A phenylalanine in a loop near the N-terminus is the landmark of this site on a bacterial cupin type-2 domain-containing protein, with several side chains of a 92-residue helical minibinder gathered around it. All structures and outcomes here are computer predictions of binding, with nothing measured.

Target sequence: MKRTALKKLTWHNRFTYVKNVVCEADDLGQKGSRFQIVRFKPGKAIATHYHKKAYEIFYIHSGTGRLVMKGRSYRLQRDDIILCEPGDHHGFHNTGKTDLIVLIFKTNEIPNKDIYW

Starting binder: MPKVDEDLAKRIAKLFFKFSGEYDEKKEEKLEKALRKLGKRDEVYKKVKKIEKAIENKKKNPSGELMQDLLIFLIKNMKGEIADFVKDYLNV

Structure prediction before any mutation:
Amino acid sequence: MKRTALKKLTWHNRFTYVKNVVCEADDLGQKGSRFQIVRFKPGKAIATHYHKKAYEIFYIHSGTGRLVMKGRSYRLQRDDIILCEPGDHHGFHNTGKTDLIVLIFKTNEIPNKDIYW
Amino acid sequence: MPKVDEDLAKRIAKLFFKFSGEYDEKKEEKLEKALRKLGKRDEVYKKVKKIEKAIENKKKNPSGELMQDLLIFLIKNMKGEIADFVKDYLNV
């Protein structure tokens, strides 16, 4: 059993956001998978990018903001769920006054570092 | 196009580890060596100067976004394991 809590996580700096990879592929028993949590402070954004192989599920845990996906902008609110498919260009922007916290399940990241701009 | 020189490569590596907080001497050496192979020195220099000026002149730091912009530019012009290392810091 692996058990933790959001308040117990340490955060790794990724320039415009912070991240914790909560579960790696070995934890999940599935190559190319991981479960991670990312946090954007107010006003922060990540540049739009895409994956050639990976799928992602985004769950909006808290905060508000915008998701840019496939050239369109969508308002984000708590409990939103988004499937991001290979080739879907996407980026987050925290347009709110509190942290935007996104739970991310990623699959089929083969080969590793499957990110493009 | 002129290549990134030793001084500019060292400045970029310094910025990368300053922002990541995760210094690694072997990765620094590999990063500097890869950077010195890049053309487009003037474009890279301009981006580096913008980051350095932002750090010098502001208490609230927009330099994270400027650093991301630099790294995306570099990745588009780099190949191999060192590019994959840099990508790890941008991969959501």

That phenylalanine is target F15, contacted by binder F16, F19, M67, L71 and Y89. Binder I72, I75 and L90 meet target W117, and the binder's last residue lies against target Y17, I46 and H49. Each candidate mutates the reference, meaning the best binder so far, and is compared with it.

## Candidate 1: F16Q and E65K

F16Q with E65K scores far below the starting design. Binder F16, in helix 1, rests on target F15, while E65, in helix 4, forms a salt bridge with target K44. The mutant has no reliable pose. A polar group beside the ring and a positive charge facing lysine could each be responsible.

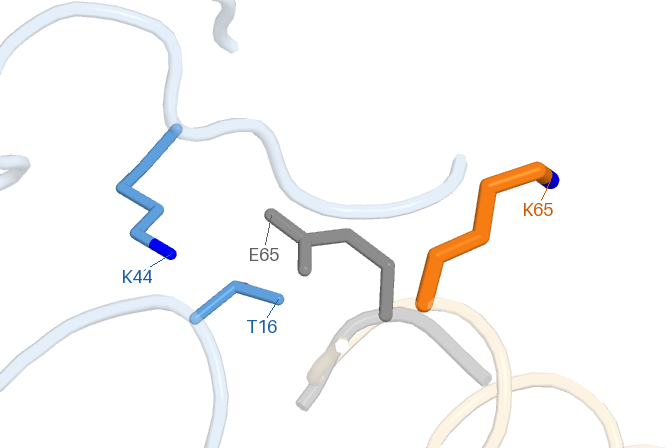
Binder E65K near target T16 and K44, with the old side chain gray, the new one orange and target residues blue. Throughout, dashed lines are the polar contacts of just the one model drawn; the description keeps to bonds found in a majority of the models.

## Candidate 2: I72A and D84Y

Together, I72A and D84Y are predicted to be very harmful. Binder I72 in helix 4 contacts target W117, and D84 in helix 5 contacts target K113. No convincing complex emerges. Alanine probably covers too little of the tryptophan, though removing an acid beside a lysine may also matter.

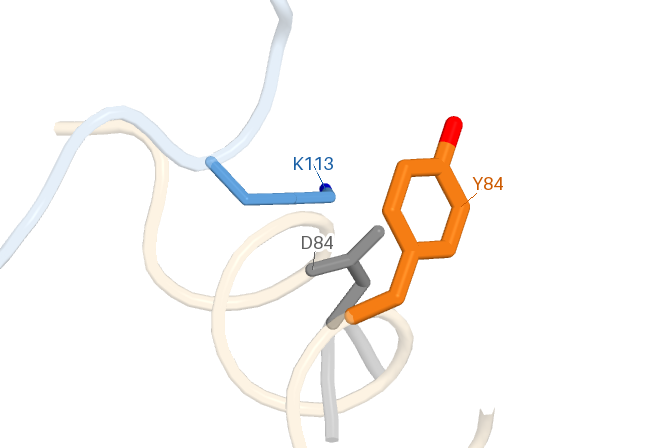
Binder D84Y near target K113, with the variant overlaid on the earlier pose.

## Candidate 3: I72L

With I72L alone, the modelled interaction gets stronger. Leucine still lies against target W117, but its different branching may let the helices settle better. Binder Y89 gains a backbone hydrogen bond to target Y17 and binder D88 a salt bridge to target R34, while binder Q68 loses contacts with target I46 and A47. This becomes the reference.

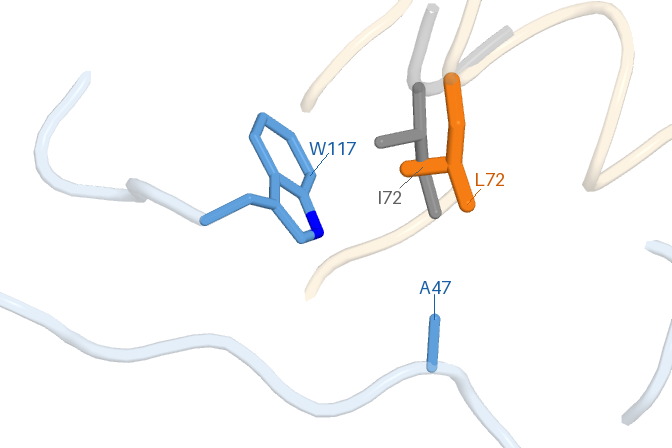
Binder I72L beside target A47 and W117.

## Candidate 4: G64S and Y89Q

The pair G64S and Y89Q ranks lower. Serine in helix 4 leans on target T16, which glycine only grazed. In helix 5, glutamine keeps tyrosine's contact with target F15 but loses target R14 and the backbone bond to target Y17. Binder E65 also loses its salt bridge, so the cost may come from either site.

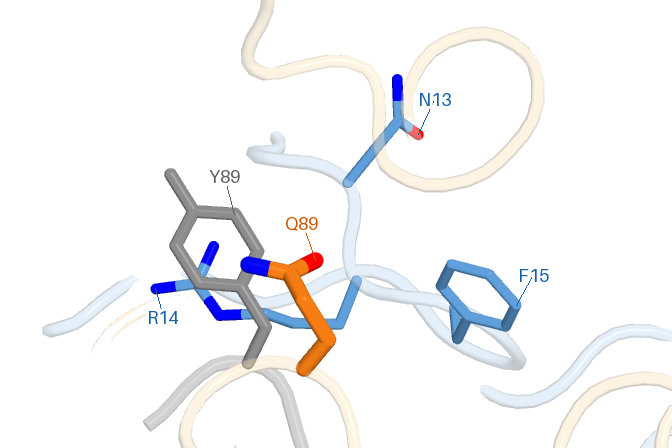
Binder Y89Q beside target N13, R14 and F15.

## Candidate 5: E65Q and V92P

Combining E65Q and V92P is predicted to be beneficial. Glutamine trades the salt bridge with target K44 for a hydrogen bond to the backbone of target A45, and binder Q68 now bonds to the backbone of target A45 and A47.

At the C-terminus, proline keeps valine's contacts with target Y17, I46 and K106, sits against target H49 and adds a backbone bond to target Q36. Its ring may steady the chain end. The two effects cannot be separated, and both mutations join I72L in the reference.

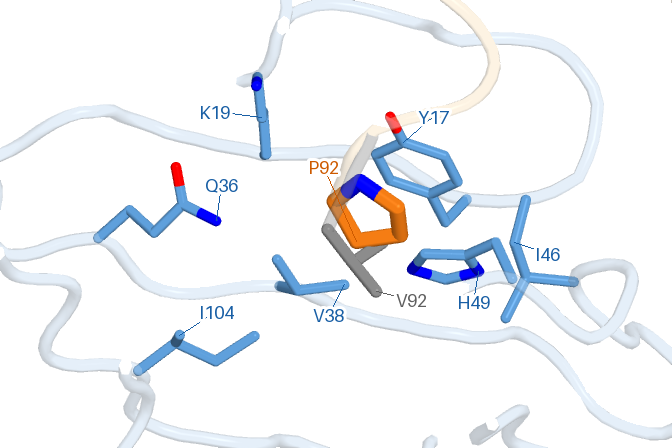
Binder V92P among target Y17, Q36, I46, H49 and their neighbours.

## Candidate 6: Y89Q and P92V

Introducing Y89Q alongside the reversion P92V makes the modelled interaction much weaker. Binder Y89 had covered target R14 and F15, and P92 had nestled against target Y17, I46 and H49. With both replaced, the model cannot place the binder with confidence, perhaps because neighbouring anchors loosen together.

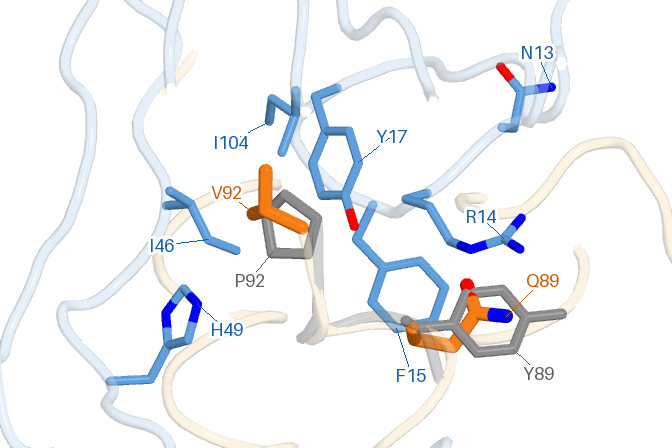
Binder P92V and Y89Q near target R14, F15, Y17, I46 and H49.

## Candidate 7: Y89W

Y89W scores below the reference. Tryptophan retains the packing against target R14 and F15 and the backbone bond to target Y17, so the contacts do not explain the drop. The larger ring may simply fit less comfortably.

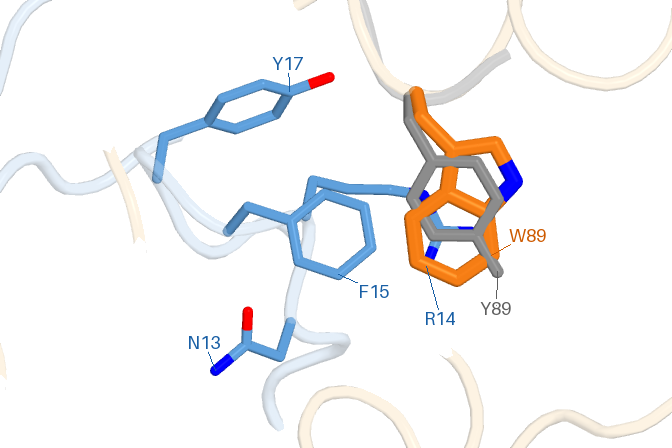
Binder Y89W beside target N13, R14, F15 and Y17.

## Candidate 8: S20G and P92H

S20G plus P92H is predicted to be strongly deleterious. Binder S20 only brushes target N13, whereas P92 occupies the pocket by target Y17, I46 and H49. No dependable pose remains. Histidine may be too large or polar for that pocket, and glycine may destabilize helix 1.

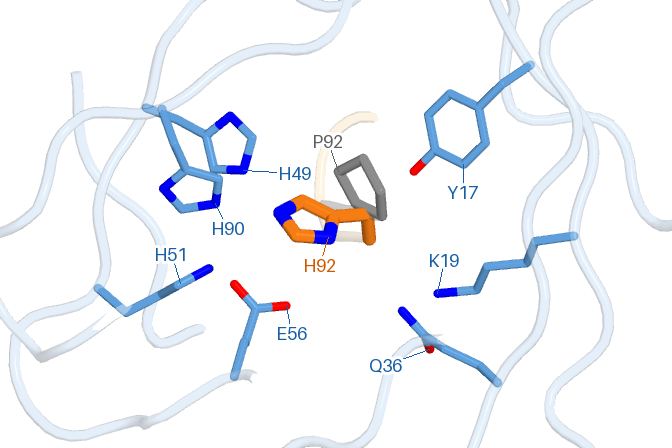
Binder P92H near target Y17, Q36, H49, H51 and E56.

## Candidate 9: E22D and L71H

A binder carrying E22D and L71H ranks much lower. In the loop after helix 1, the shorter aspartate loses glutamate's salt bridge to target R14. Histidine in helix 4 still touches target F15, but brings polar atoms into a hydrophobic cluster. Binder Y89 also loses its bond to target Y17. Either mutation could be to blame.

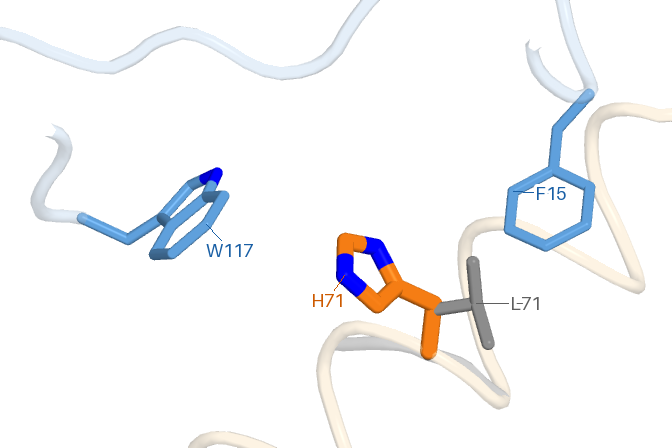
Binder L71H with target F15 and W117.

## Candidate 10: Y89H

On its own, Y89H is predicted to be very harmful. Histidine still meets target R14 and F15, but the backbone bond to target Y17 disappears, as does the one from binder F19 to target N13. With tryptophan also falling short, this position seems to need tyrosine's particular size and shape more than just an aromatic ring.

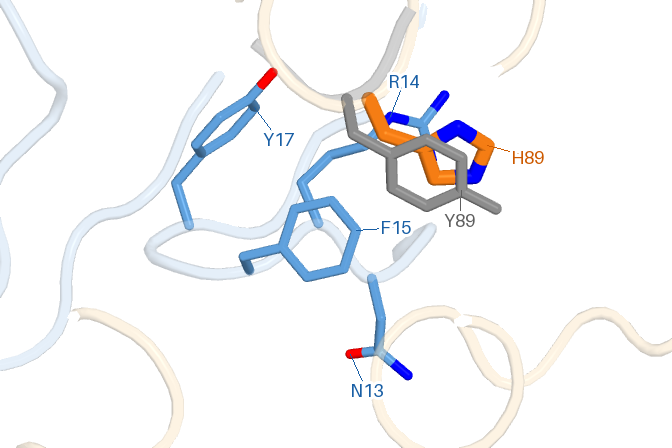
Binder Y89H beside target N13, R14, F15 and Y17.

## Candidate 11: L72Y and I75K

The modelled interaction weakens sharply with L72Y and I75K. In the reference, both of these helix 4 residues lie on target W117, and L72 also reaches target A47. The variant finds no credible pose, plausibly because extra bulk and a charge disrupt a snug nonpolar patch.

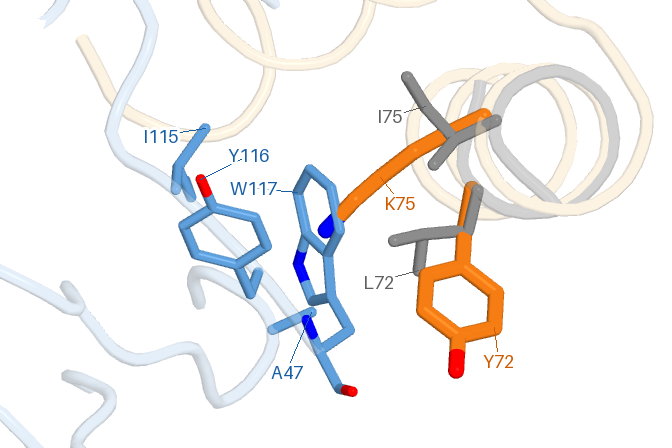
Binder L72Y and I75K near target A47, I115, Y116 and W117, with the variant overlaid on the earlier pose.

## Candidate 12: L15A and E22Y

L15A with E22Y scores far below the reference, and its placement is uncertain. Tyrosine cannot reproduce the salt bridge from binder E22 to target R14. Binder L15 has no lasting contact with the target, so any cost of shortening it would probably arise within the binder's own fold.

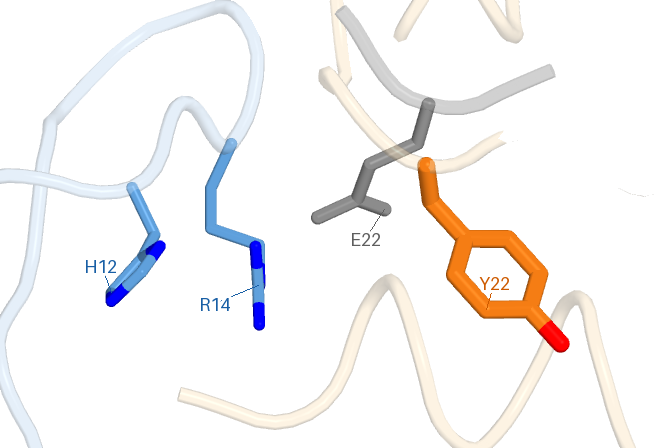
Binder E22Y near target H12 and R14.

## Candidate 13: I75F and D84Y

Adding aromatics through I75F and D84Y is predicted to be highly deleterious. The new rings keep their predecessors' partners, target W117 and K113 respectively. Binder K87 gains a bond to the backbone of target I115, but binder L72 leaves target A47 and binder Y89 loses its bond to target Y17. The added bulk may shift the helices.

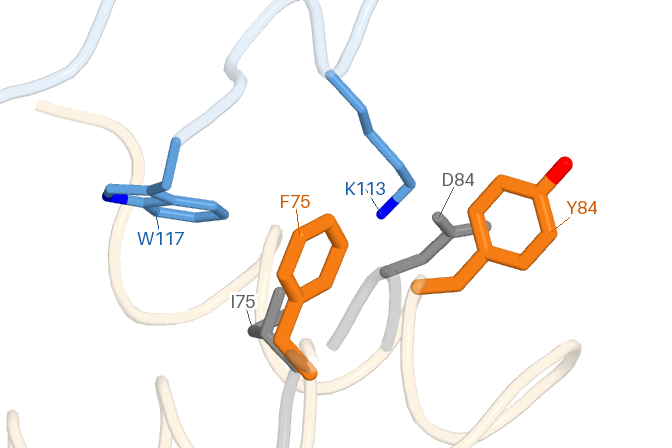
Binder D84Y and I75F with target K113 and W117.

## Candidate 14: P92A

P92A ranks lower than the reference. Alanine still touches target Y17 and I46 and makes backbone bonds to target Y17 and Q36, but it loses proline's contact with target H49 and the bond to target K106. This single change supports proline, which probably fills the pocket better and holds the terminus more firmly.

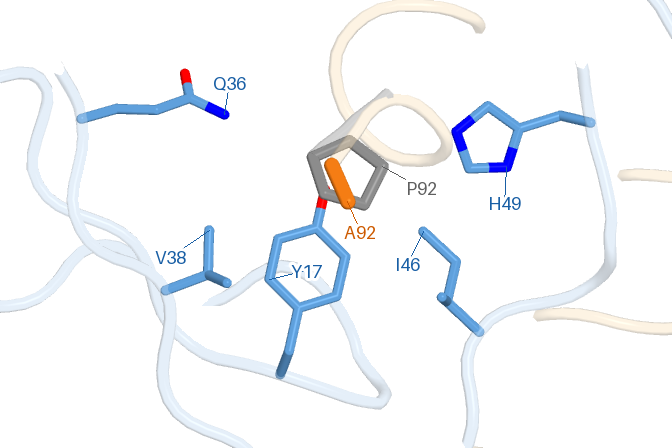
Binder P92A among target Y17, Q36, V38, I46 and H49.

## Candidate 15: Q68E and D84E

With Q68E and D84E, the modelled interaction is far weaker. Glutamate at binder position 84 still touches target K113. At position 68 in helix 4, it keeps the bond to target A47 but loses target A45 and I46, and binder Q65 also lets go of target A45. A likely reason is that glutamine can donate a hydrogen bond to a backbone carbonyl while charged glutamate cannot, although D84E may contribute.

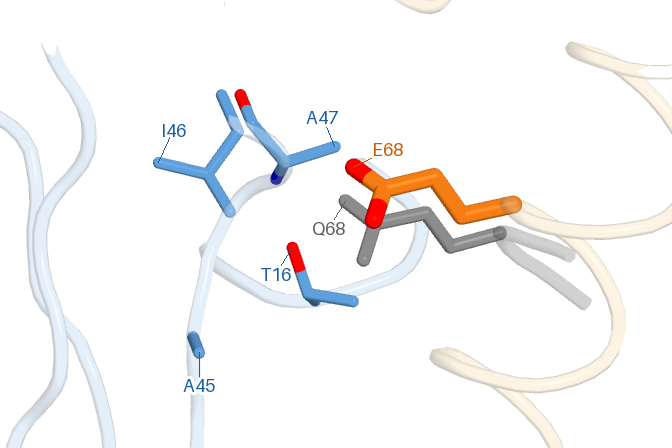
Binder Q68E beside target T16, A45, I46 and A47.

## Candidate 16: F19L and L90W

The combination of F19L and L90W is predicted to be harmful. Leucine in helix 1 stays on target F15 but loses the backbone bond to target N13. Tryptophan in helix 5 keeps leucine's contact with target W117 and extends to target F15. Meanwhile binder Y89 stops packing against target R14 and F15, which suggests that its enlarged neighbour displaces it.

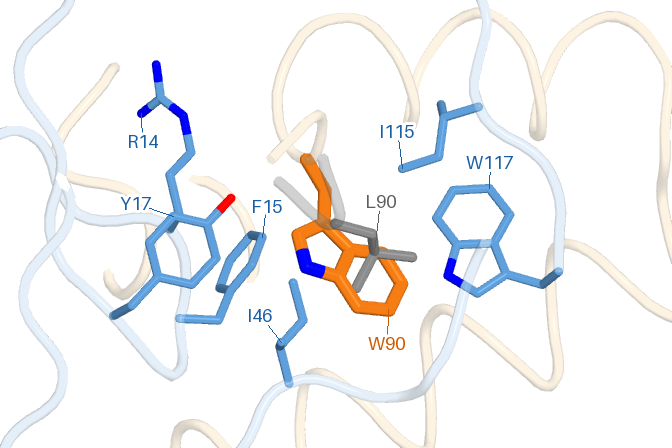
Binder L90W near target R14, F15, Y17 and W117.

## Candidate 17: L71V and P92W

L71V together with P92W ranks far lower. Valine still touches target F15. Tryptophan reaches beyond proline's partners to target V38 and F40, but loses the bond to target Q36. Binder F19, E22 and Y89 lose their polar links to target N13, R14 and Y17. An oversized terminus may lever the binder out of position, or valine may support the hydrophobic cluster poorly.

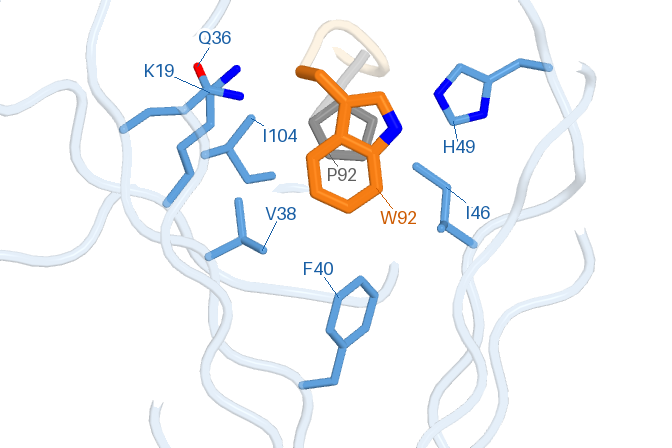
Binder P92W among target Q36, V38, F40, I46 and H49.

## Candidate 18: Q65L and M67V

Changing helix 4 with Q65L and M67V scores far below the reference, leaving no trustworthy pose. Leucine cannot make the side-chain hydrogen bond from binder Q65 to target A45. Valine is shorter than methionine and less suited to helices, so it may also weaken the packing on target F15.

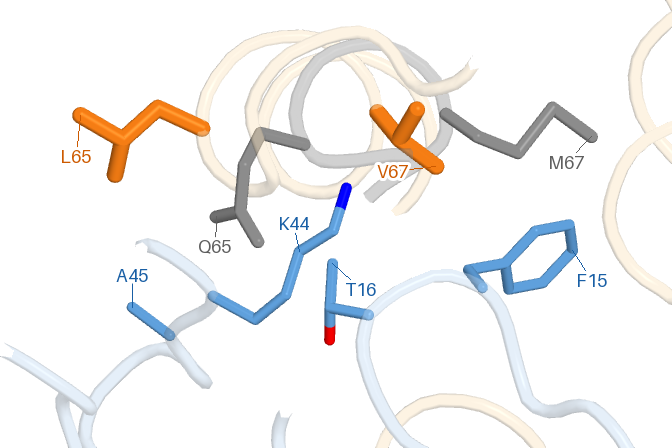
Binder Q65L and M67V near target F15, T16, K44 and A45.

## Candidate 19: F16I and F19L

Pairing F16I with F19L is predicted to be helpful. Both aliphatic side chains keep the phenylalanines' contact with target F15, and L19 preserves the backbone bond to target N13. Binder S20 now reaches target F15 too, suggesting that smaller side chains let helix 1 sit closer. Neither mutation is tested alone, and both are kept.

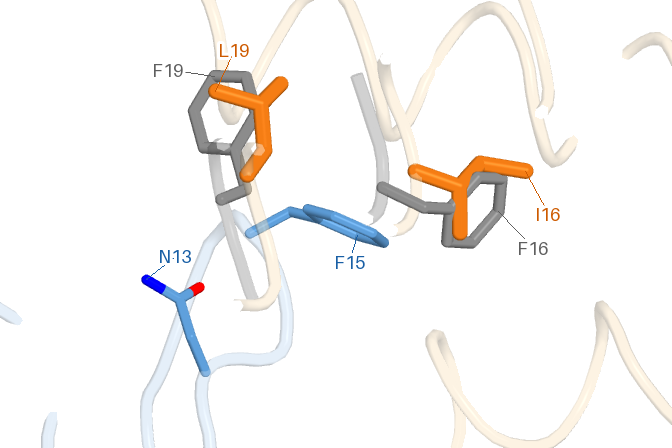
Binder F19L and F16I beside target N13 and F15.

## What the target wants

The best design is candidate 19, carrying F16I, F19L, E65Q, I72L and V92P. It ranks far above the starting binder, with a confidently predicted interface.

Final binder: MPKVDEDLAKRIAKLIFKLSGEYDEKKEEKLEKALRKLGKRDEVYKKVKKIEKAIENKKKNPSGQLMQDLLLFLIKNMKGEIADFVKDYLNP

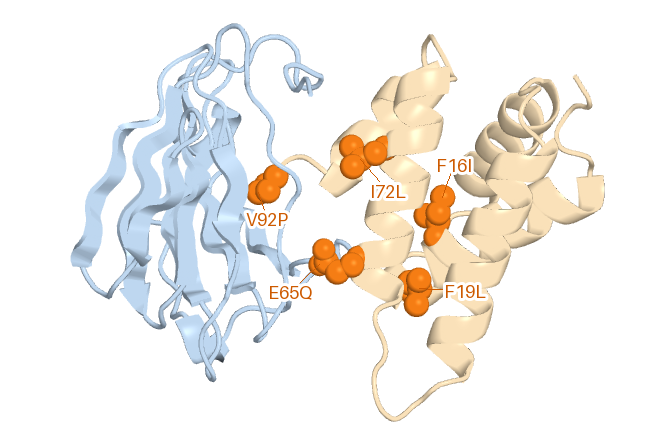
The final complex, with the target pale blue, the binder pale orange and side chains that differ from the start as orange spheres.

The predictions favor medium-sized hydrophobic side chains around target F15, supplied by binder I16, L19, M67 and L71, and against target W117, supplied by binder L72, I75 and L90. Tyrosine is preferred at binder position 89, across target R14 and F15, and proline at position 92, against target Y17, I46 and H49. These two positions, along with 72, have direct support from single mutations.

For polar contacts, the favored design places neutral glutamines at binder positions 65 and 68 against the backbone of target A45 and A47, and glutamate at position 22 within reach of target R14. Binder N91, which is never varied, bonds to target K19, K106 and E109.

The predictions argue against polar or charged groups in the hydrophobic patches, a charge at binder position 65 or 68, and larger rings at positions 72, 75, 89, 90 or 92, although most of that evidence comes from paired mutations. Added contacts tend not to pay when they come at the expense of the backbone hydrogen bonds to target N13, Y17 and A45.